# Mutations at the interface between an antibody Fv and a cyclophilin-like domain

The target was a cyclophilin TM1367-like domain-containing protein from Chloroflexota.

Target sequence: MEGRKIRIEIEGLEFTIEINSTQLADLVWDKLPMEASINLWGDEIYFQTDIEFEPNDLKQVVGIGDVAFWPPGKALCLFFGQTPMSTRDEIRPASGVDVFGKLLVEPKLLKVVKPGQSINLAKVQDLS

Starting Fv, numbered sequentially along each chain: VH: EVQLQQSGVELVRAGSSVKMSCKASGYTFTNYAMNWVKQRPGQGLEWIGYNLPGEDFTAYNEKFKGKTTLTVDKSSSTAYMQLRSLTSEDSAVYFCAREDLRRLSDAFDYWGQGTTLTVSS VL: DIQMTQIPSSLSASLGDRVSISCRASQDVFWNLNWYQQKPDGTIKLLIYFADDLQSGVPSRFSGSGSGTDYSLTISNLEQEDIATYFCQQSWGVPETFGGGTKLEIK

Predicted starting complex, target first:
Amino acid sequence: MEGRKIRIEIEGLEFTIEINSTQLADLVWDKLPMEASINLWGDEIYFQTDIEFEPNDLKQVVGIGDVAFWPPGKALCLFFGQTPMSTRDEIRPASGVDVFGKLLVEPKLLKVVKPGQSINLAKVQDLS
Amino acid sequence: EVQLQQSGVELVRAGSSVKMSCKASGYTFTNYAMNWVKQRPGQGLEWIGYNLPGEDFTAYNEKFKGKTTLTVDKSSSTAYMQLRSLTSEDSAVYFCAREDLRRLSDAFDYWGQGTTLTVSS
Amino acid sequence: DIQMTQIPSSLSASLGDRVSISCRASQDVFWNLNWYQQKPDGTIKLLIYFADDLQSGVPSRFSGSGSGTDYSLTISNLEQEDIATYFCQQSWGVPETFGGGTKLEIK
């Protein structure tokens, strides 16, 4: 079964992410559509949600293009490069995150976004 | 072998437009970004913008948005830069440069030979 | 825009010398700092990417270092072919920006 896709619009950009089959991914899916104002923390876009979830397998290191949930802020995070916590060889979130998806666009494209821009997330309907 | 072959020297009148080319070979054109860089005599390098051919996406340095148009022809692996409303400030050498998009490598790993533009009044 | 300050703007050194060129960014660029060589004929090539990674085919007498806002290029055992202008570039922020260049001459 192909992963579910979410369409994301940030002022002037449109792209998709693919999410996995985890319980977290289901919770995110069931909360769509979403609208928020983005924050930036280095090359990380994040925004608060009302998602309640306690992950069992938190990652302290992420990859470029990872989409994750950060439990302390109930935030969805899109990583497209280094954060202020990164080392030379590792991209690090502020604390452990649960990775549930990936960008389907070249991450460099996100370098143009600015804090305070509106982000909209919606289901991509798959009729296959 | 990666090569970026730029079009020849341009001598043009102020107020006109010019379109220069950068033909890529030796790699998969859509897997890399193509950047453009300006160098005026005795001055440093200025980034103009890039195309991401694989994403059909273009980004500009705000300084150049009203001056330049960056396009690609994927079938010929060629990038183009058009400069409009030319003034003497546009006289420079213009380079195309490939950017590797894989993993933490954002550098311009191969450069064209440059196209010299001279704008006369 | 991220300002890149490159020092010195020119330098003159002898064959076999070791020289260093400094590049300071106006904010953290997270190791996204690259070095280029422009030969007198105008051709440009990549030397160092991601602060300290040596580009394939570049002699090991070139090395990069730094973090945060402060980066440097070191050329040990200078050779005649090293006559060039050297530029740093940050590739983290948009727009990407270059240092003002360092013209190296061999006396």
């Amino acid at each position: 079964m192909e992963g579910r896709k979410i369409r994301i619009e940030i002022e002037g950009l449109e792209f998709t992410i693919e999410i996995n089959s985890t319980q977290l991914a289901d919770l995110v899916w069931d909360k769509l559509p979403m609208e928020a104002s983005i924050n930036l923390w280095g090359d990380e876009i994040y925004f608060q949600t009302d998602i309640e979830f306690e992950p069992n397998d938190l990652k302290q290191v992420v990859g470029i293009g990872d989409v994750a949930f950060w439990p302390p802020g109930k935030a969805l995070c899109l990583f497209f490069g280094q954060t202020p916590m990164s080392t030379r060889d590792e991209i690090r979130p502020a604390s452990g995150v649960d990775v549930f998806g990936k960008l389907l666009v070249e991450p460099k494209l996100l370098k143009v976004v600015k804090p305070g821009q509106s982000i909209n997330l919606a289901k991509v309907q798959d009729l296959s | 072998e990666v090569q970026l072959q730029q079009s020849g020297v341009e001598l043009v009148r102020a107020g006109s437009s010019v379109k220069m080319s950068c033909k890529a070979s030796g790699y998969t054109f859509t897997n890399y970004a193509m950047n453009w860089v300006k160098q005026r005599p005795g001055q440093g390098l200025e980034w103009i913008g890039y195309n991401l051919p694989g994403e059909d996406f273009t980004a500009y340095n705000e300084k150049f948005k009203g001056k330049t148009t960056l396009t690609v022809d994927k079938s010929s692996s060629t990038a183009y830069m058009q400069l409009r409303s030319l003034t003497s400030e546009d006289s420079a050498v213009y380079f195309c440069a490939r950017e590797d998009l894989r993993r933490l490598s954002d550098a311009f790993d191969y450069w064209g030979q440059g196209t010299t533009l001279t704008v006369s009044s | 825009d991220i300002q890149m300050t490159q020092i010195p703007s020119s330098l003159s050194a002898s064959l076999g010398d070791r020289v260093s060129i400094s590049c300071r960014a106006s904010q953290d660029v997270f190791w996204n700092l690259n070095w280029y060589q422009q030969k007198p004929d105008g051709t440009i090539k990549l030397l160092i990417y991601f602060a300290d990674d040596l580009q394939s085919g570049v002699p090991s007498r070139f090395s990069g270092s730094g973090s945060g806002t402060d980066y440097s290029l070191t050329i040990s055992n200078l050779e005649q072919e090293d006559i060039a202008t050297y530029f740093c570039q940050q590739s983290w922020g948009v727009p990407e920006t270059f240092g003002g260049g360092t013209k190296l001459e061999i006396k």

All structures and binding effects described here were computed, and none should be taken as an experimental measurement.

## The CDR-H2 loop and the light-chain surface

The first mutant, heavy F57N/light F50S, sent predicted binding sharply downward from the starting design, which remained the baseline. Heavy F57 had rested against target L13 and L109, whereas asparagine reached only L109. Light F50 had lain along target R88 and hydrogen-bonded to it through the backbone, but serine scarcely met it. New contacts from heavy L104 to target D89 and I91 did not compensate. Lost aromatic surface was a plausible cause, though the two sites could not be separated.

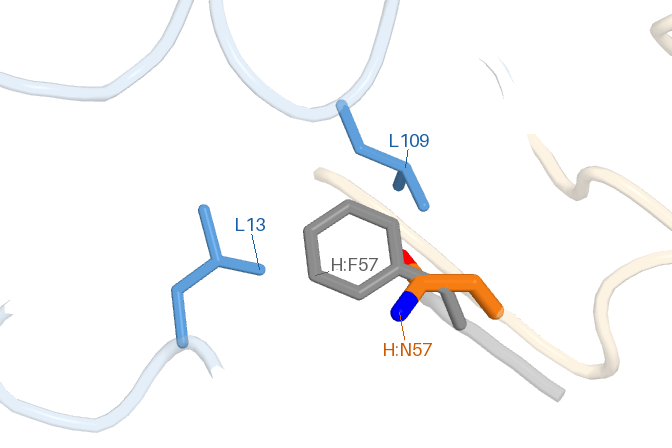
Heavy F57N beside target L13 and L109, with the old side chain in gray, the new one in orange and target residues in blue. Each close-up shows one of several predicted models, with close polar atoms joined by dashes; the text follows the consensus of the predictions, so the two can differ.

With light W31F, modelled binding held steady, and the baseline was kept. The CDR-L1 tryptophan had covered target S86, T87 and R88, while phenylalanine found no stable partner. The light E96 salt bridge to target K108 also disappeared, as did light W92's hold on target D43 and K111. However, heavy A33, Y50 and L52 made new contacts with K108, which may have offset these losses.

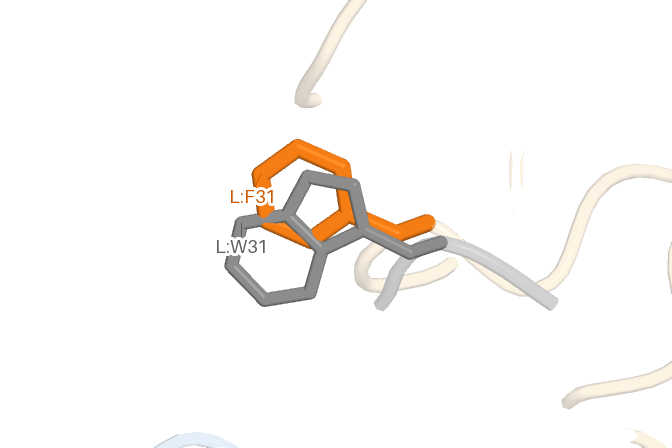
Light W31F, with the old binder laid onto the new pose and no target residue near enough to be drawn.

For light F50Y/V94W, predicted affinity declined, and neither mutation was retained. Tyrosine preserved the contacts with target R88 and added hydrogen bonds to its backbone and to target Q82. Tryptophan in CDR-L3 reached target V112 as well as K111, which valine had already touched. These richer contacts did not explain the decline.

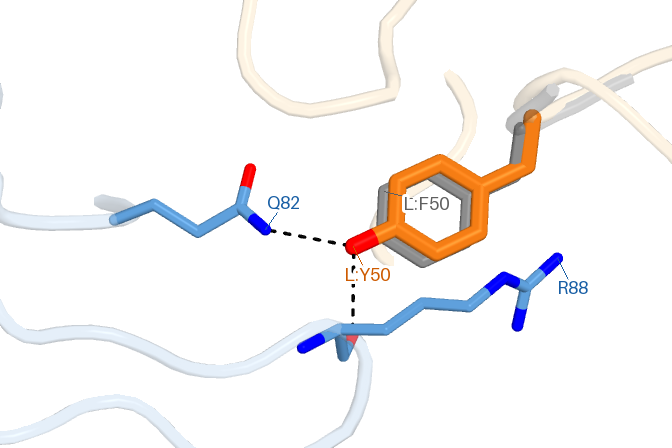
Light F50Y with target Q82 and R88.

In the light E96D mutant, modelled recognition of the target was intact, and the baseline did not change. Aspartate, one methylene shorter, lost the salt bridge that this CDR-L3 glutamate had made with target K108. That ion pair therefore seemed dispensable, perhaps because heavy E99 also offered the lysine a negative charge.

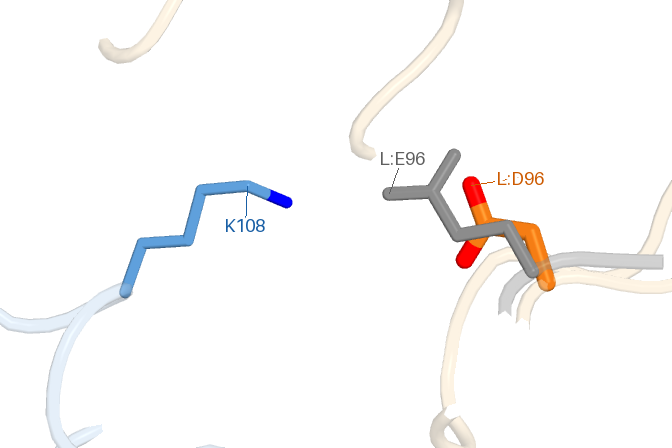
Light E96D with target K108.

## The loops around target R88 and L109

Heavy L104R improved predicted binding and became the baseline. Leucine at this CDR-H3 position had only grazed target I64 and R88. Arginine formed a salt bridge with target D89, despite bringing its positive charge near R88. A long polar side chain apparently suited this charged loop better than a hydrophobic one.

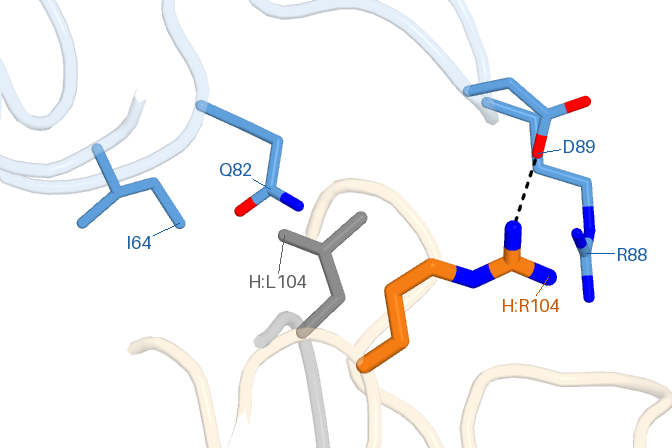
Heavy L104R among target I64, Q82, R88 and D89.

Between this baseline and heavy R104Q, neither was the better predicted binder, so arginine stayed. Glutamine gave up the bridge to target D89, escaped the like charge of R88 and settled against I64. These changes may have cancelled, suggesting that the benefit of replacing leucine did not require a salt bridge.

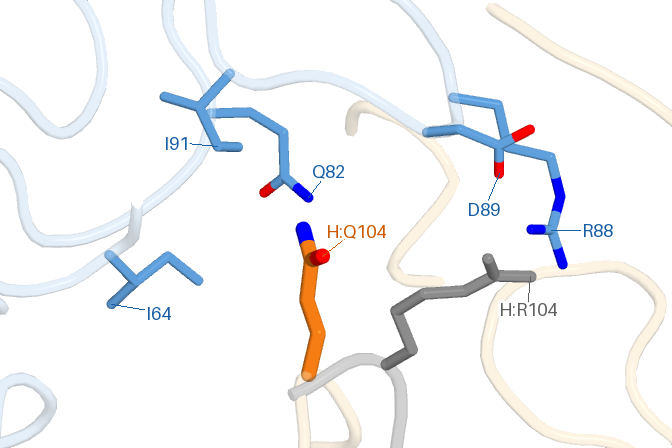
Heavy R104Q among target I64, Q82, R88, D89 and I91.

Heavy F57W/light D52W moved predicted binding downward and was discarded. Heavy F57, which in this baseline touched target L109 and V112, gave way to a larger ring that met L13 and L109. In CDR-L2, the salt bridge from light D52 to target R88 became a simple packing contact. Either the added bulk or the lost charge could have been responsible.

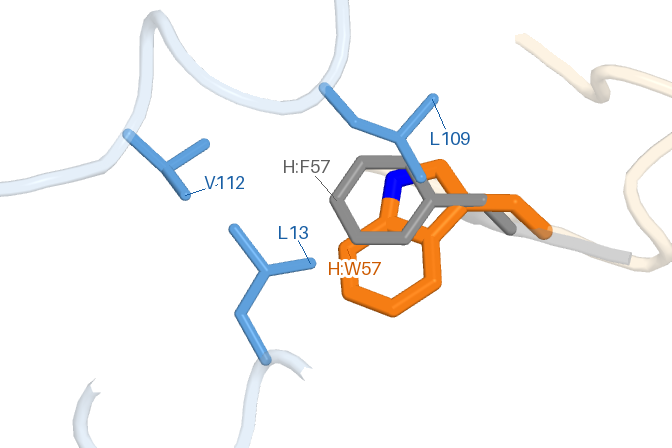
Heavy F57W beside target L13, L109 and V112.

With heavy E55Y/light W31D, modelled binding deteriorated greatly, and the baseline stood. Heavy E55 had leaned on target E106 and hydrogen-bonded to its backbone, while light W31 had covered target S86 to R88. The mutant could not be placed reliably on the target, so its contacts were unknown. Disturbing both edges of the interface at once may have been too much.

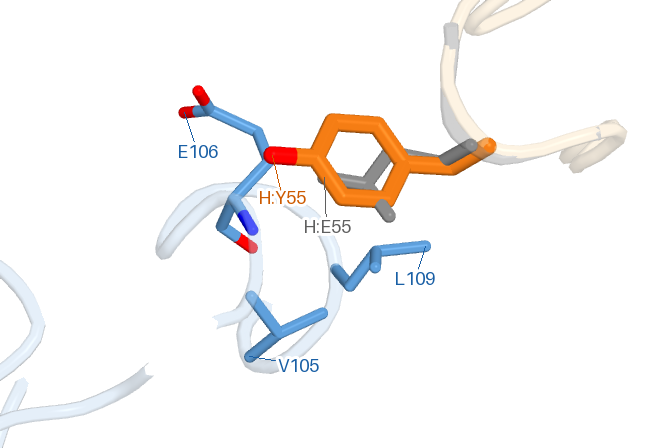
Heavy E55Y with target V105, E106 and L109.

## The light-chain aromatics and CDR-H3

For light F50W/W92F, predicted affinity improved, and both mutations entered the baseline. Light W50 kept the phenylalanine's interactions with target R88, added a hydrogen bond to its backbone and extended onto target Q82. Light F92 reproduced the tryptophan's contacts with target G42 and D43 and its backbone hydrogen bond to K111. A broad indole suits an arginine neighbour, but the gain could not be assigned to position 50 alone, especially as tyrosine had made similar contacts in a poorer mutant.

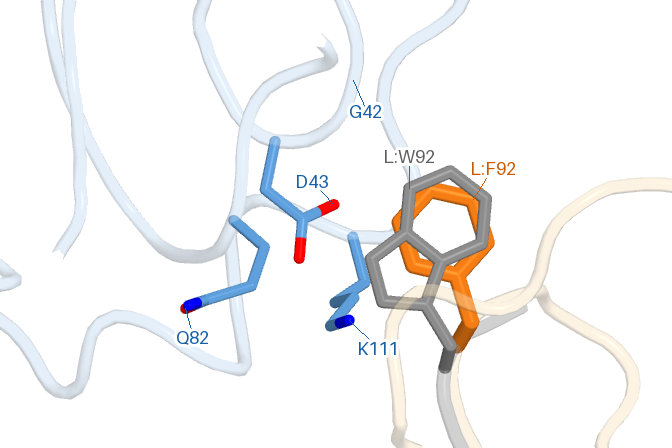
Light W92F with target G42, D43, Q82 and K111.

In heavy D106Y/light D52Q, modelled recognition was better, and this pair was also carried forward. Heavy D106 had lacked a stable partner, whereas tyrosine lay against target K108 and K111, whose long aliphatic stems can accommodate a ring. Light Q52 traded the salt bridge with target R88 for packing, and light W31 gained contact with target S86. The separate contributions were unresolved, but the light D52 charge was evidently not essential.

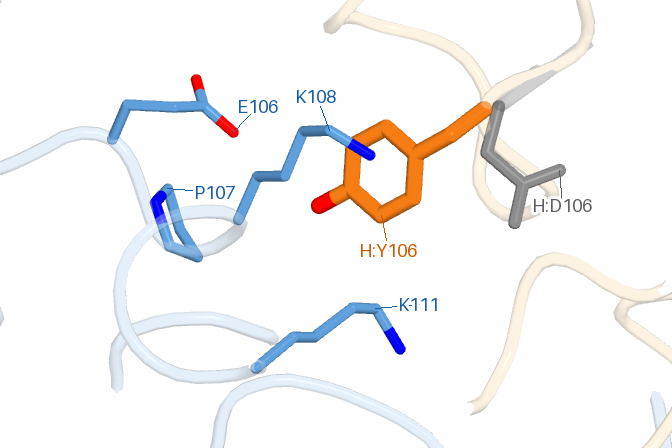
Heavy D106Y with target E106, P107, K108 and K111.

## Heavy position 52 and the surroundings of the target helix

Heavy L52D worsened predicted binding and was not kept. The CDR-H2 leucine had by then come to rest on target L109, which aspartate hardly reached. The hydrogen bond from heavy E55 to the backbone of target E106 was lost, along with the contact between light W31 and target Q82. A carboxylate was probably ill suited to a spot beside both a leucine and an acidic residue.

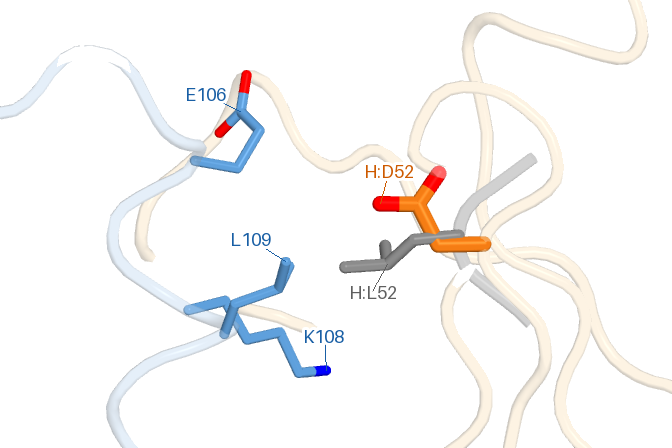
Heavy L52D with target E106, K108 and L109.

Of the baseline and heavy L101F/light F92A, the better predicted binder was the baseline, which was retained. Heavy F101 added target K108 to the leucine's contact with E106. Light A92 kept the backbone hydrogen bond to target K111 but left G42 and D43 uncovered. Heavy E55 lost its hydrogen bond and sat near the like charge of target E106, and light W31 left target Q82. Either the missing ring or a disturbance around E106 could have accounted for the result.

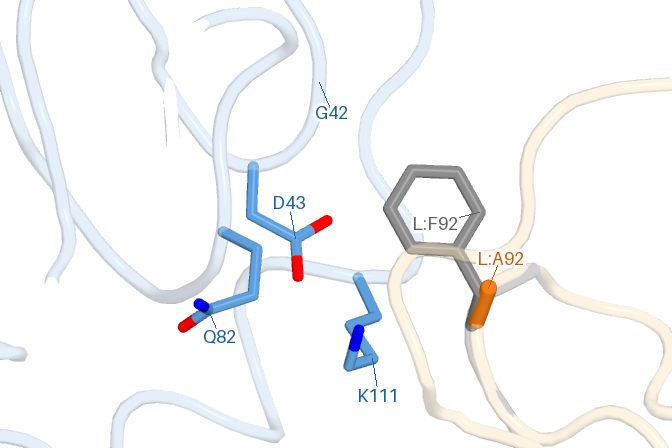
Light F92A with target G42, D43, Q82 and K111.

Heavy L52E/light S91M drove predicted binding far downward, leaving the baseline in place. Glutamate still touched target L109, but heavy E55 lost both its packing and its hydrogen bond at target E106. Methionine in CDR-L3 merely brushed target K108 and K111, much as serine had brushed K111. Crowding of negative charges was a possible cause, although the methionine could not be excluded.

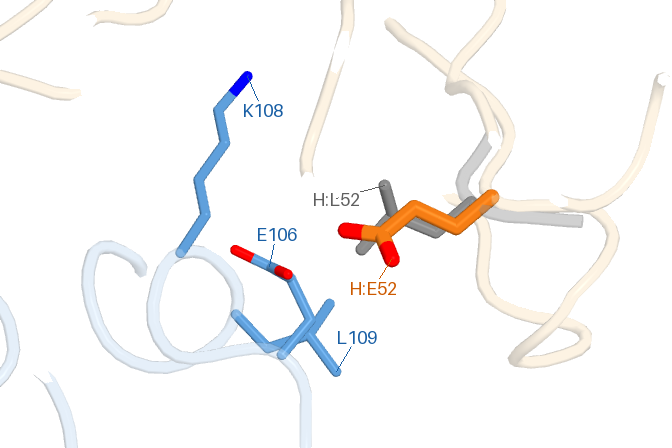
Heavy L52E with target E106, K108 and L109.

With heavy L52H/light N32G, modelled binding deteriorated, and both mutations were dropped. Histidine lost the contact with target L109, and glycine lost the asparagine's marginal one with target K111. Heavy L101 gained target K108, but heavy Y50 lost it, and heavy F57 left target L13. Heavy E55 again lacked its hydrogen bond and lay near the charge of target E106. Every replacement of heavy L52 had thus coincided with loss of this bond, suggesting that leucine helped to position the loop.

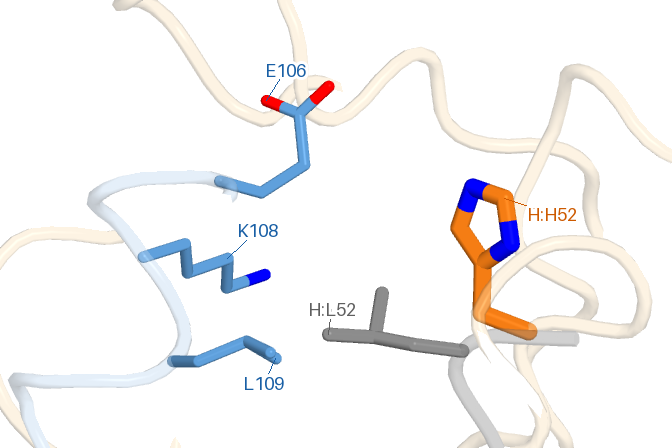
Heavy L52H with target E106, K108 and L109.

## The flanks of the interface

For heavy F57G/R104G, predicted affinity declined, and the baseline was unchanged. Glycine at 57 abandoned the hydrophobic patch of target L13, L109 and V112. Glycine at 104 only skimmed target I64, forfeiting the arginine's bridge to D89 and its hydrogen bond to the R88 backbone. Light W31 also lost target Q82. Lost contact surface and greater loop flexibility could both have contributed.

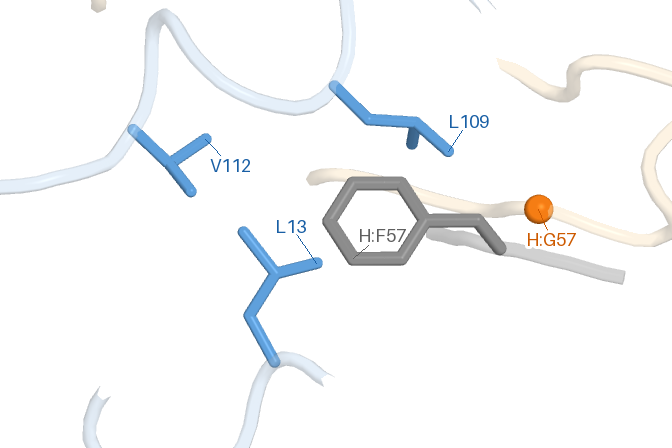
Heavy F57G beside target L13, L109 and V112.

In the light W31Y mutant, modelled recognition was poorer, so tryptophan was retained. It had spanned target Q82, S86, T87 and R88, whereas tyrosine touched only R88. The wider ring seemed useful in this baseline, although the earlier tolerance of phenylalanine suggested that its value depended on the surrounding residues and the pose.

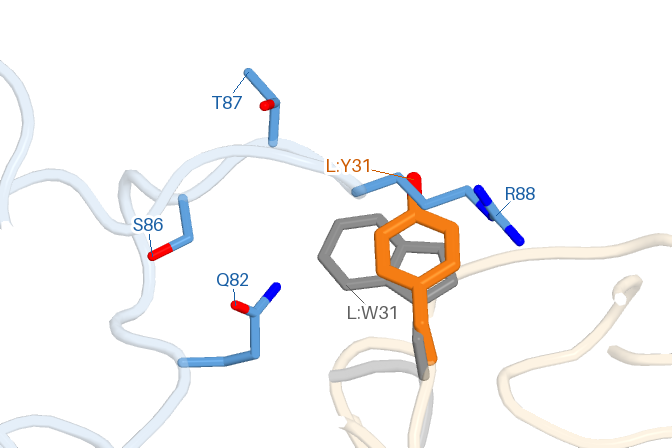
Light W31Y with target Q82, S86, T87 and R88.

## What the target asked of a binder

The best design combined heavy L104R/D106Y with light F50W/D52Q/W92F. It was predicted to bind far better than the starting Fv, with a confidently modelled interface.

Final Fv: VH: EVQLQQSGVELVRAGSSVKMSCKASGYTFTNYAMNWVKQRPGQGLEWIGYNLPGEDFTAYNEKFKGKTTLTVDKSSSTAYMQLRSLTSEDSAVYFCAREDLRRRSYAFDYWGQGTTLTVSS VL: DIQMTQIPSSLSASLGDRVSISCRASQDVFWNLNWYQQKPDGTIKLLIYWAQDLQSGVPSRFSGSGSGTDYSLTISNLEQEDIATYFCQQSFGVPETFGGGTKLEIK

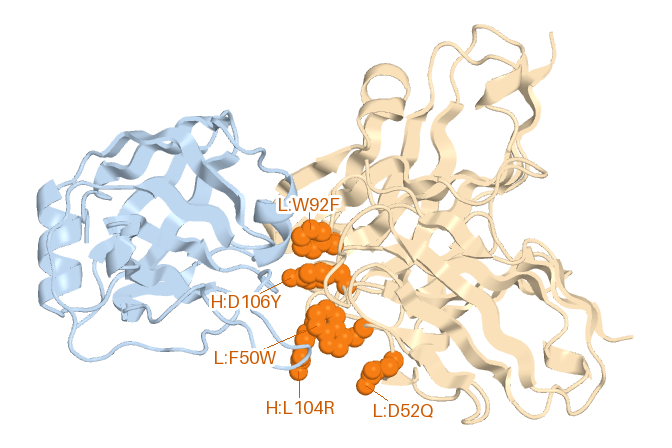
The final complex, with the target in pale blue, the binder in pale orange and side chains that differ from the start as orange spheres.

Around the target helix, the predictions favored leucine at heavy 52 and phenylalanine at heavy 57 against target L109 and its hydrophobic neighbours, with heavy E55 bonded to the E106 backbone. Target K108 was held by heavy Y50, E99 and Y106, and its bridge to light E96 appeared optional. Along the target loop from Q82 to D89, the favored arrangement had tryptophans at light 31 and 50, light D53 paired with R88, and a long polar residue, arginine or glutamine, at heavy 104. Light F92 supplied a ring over target G42 and D43. Heavy Y106 and light Q52, W50 and F92 were supported only as members of pairs.

The predictions disfavored acidic or polar replacements of heavy L52 and, in paired mutants, small residues in place of the interface aromatics. Added bulk or extra contacts were no guarantee of improvement, as the mutants carrying tryptophan at heavy 57 or at light 52 or 94 illustrated.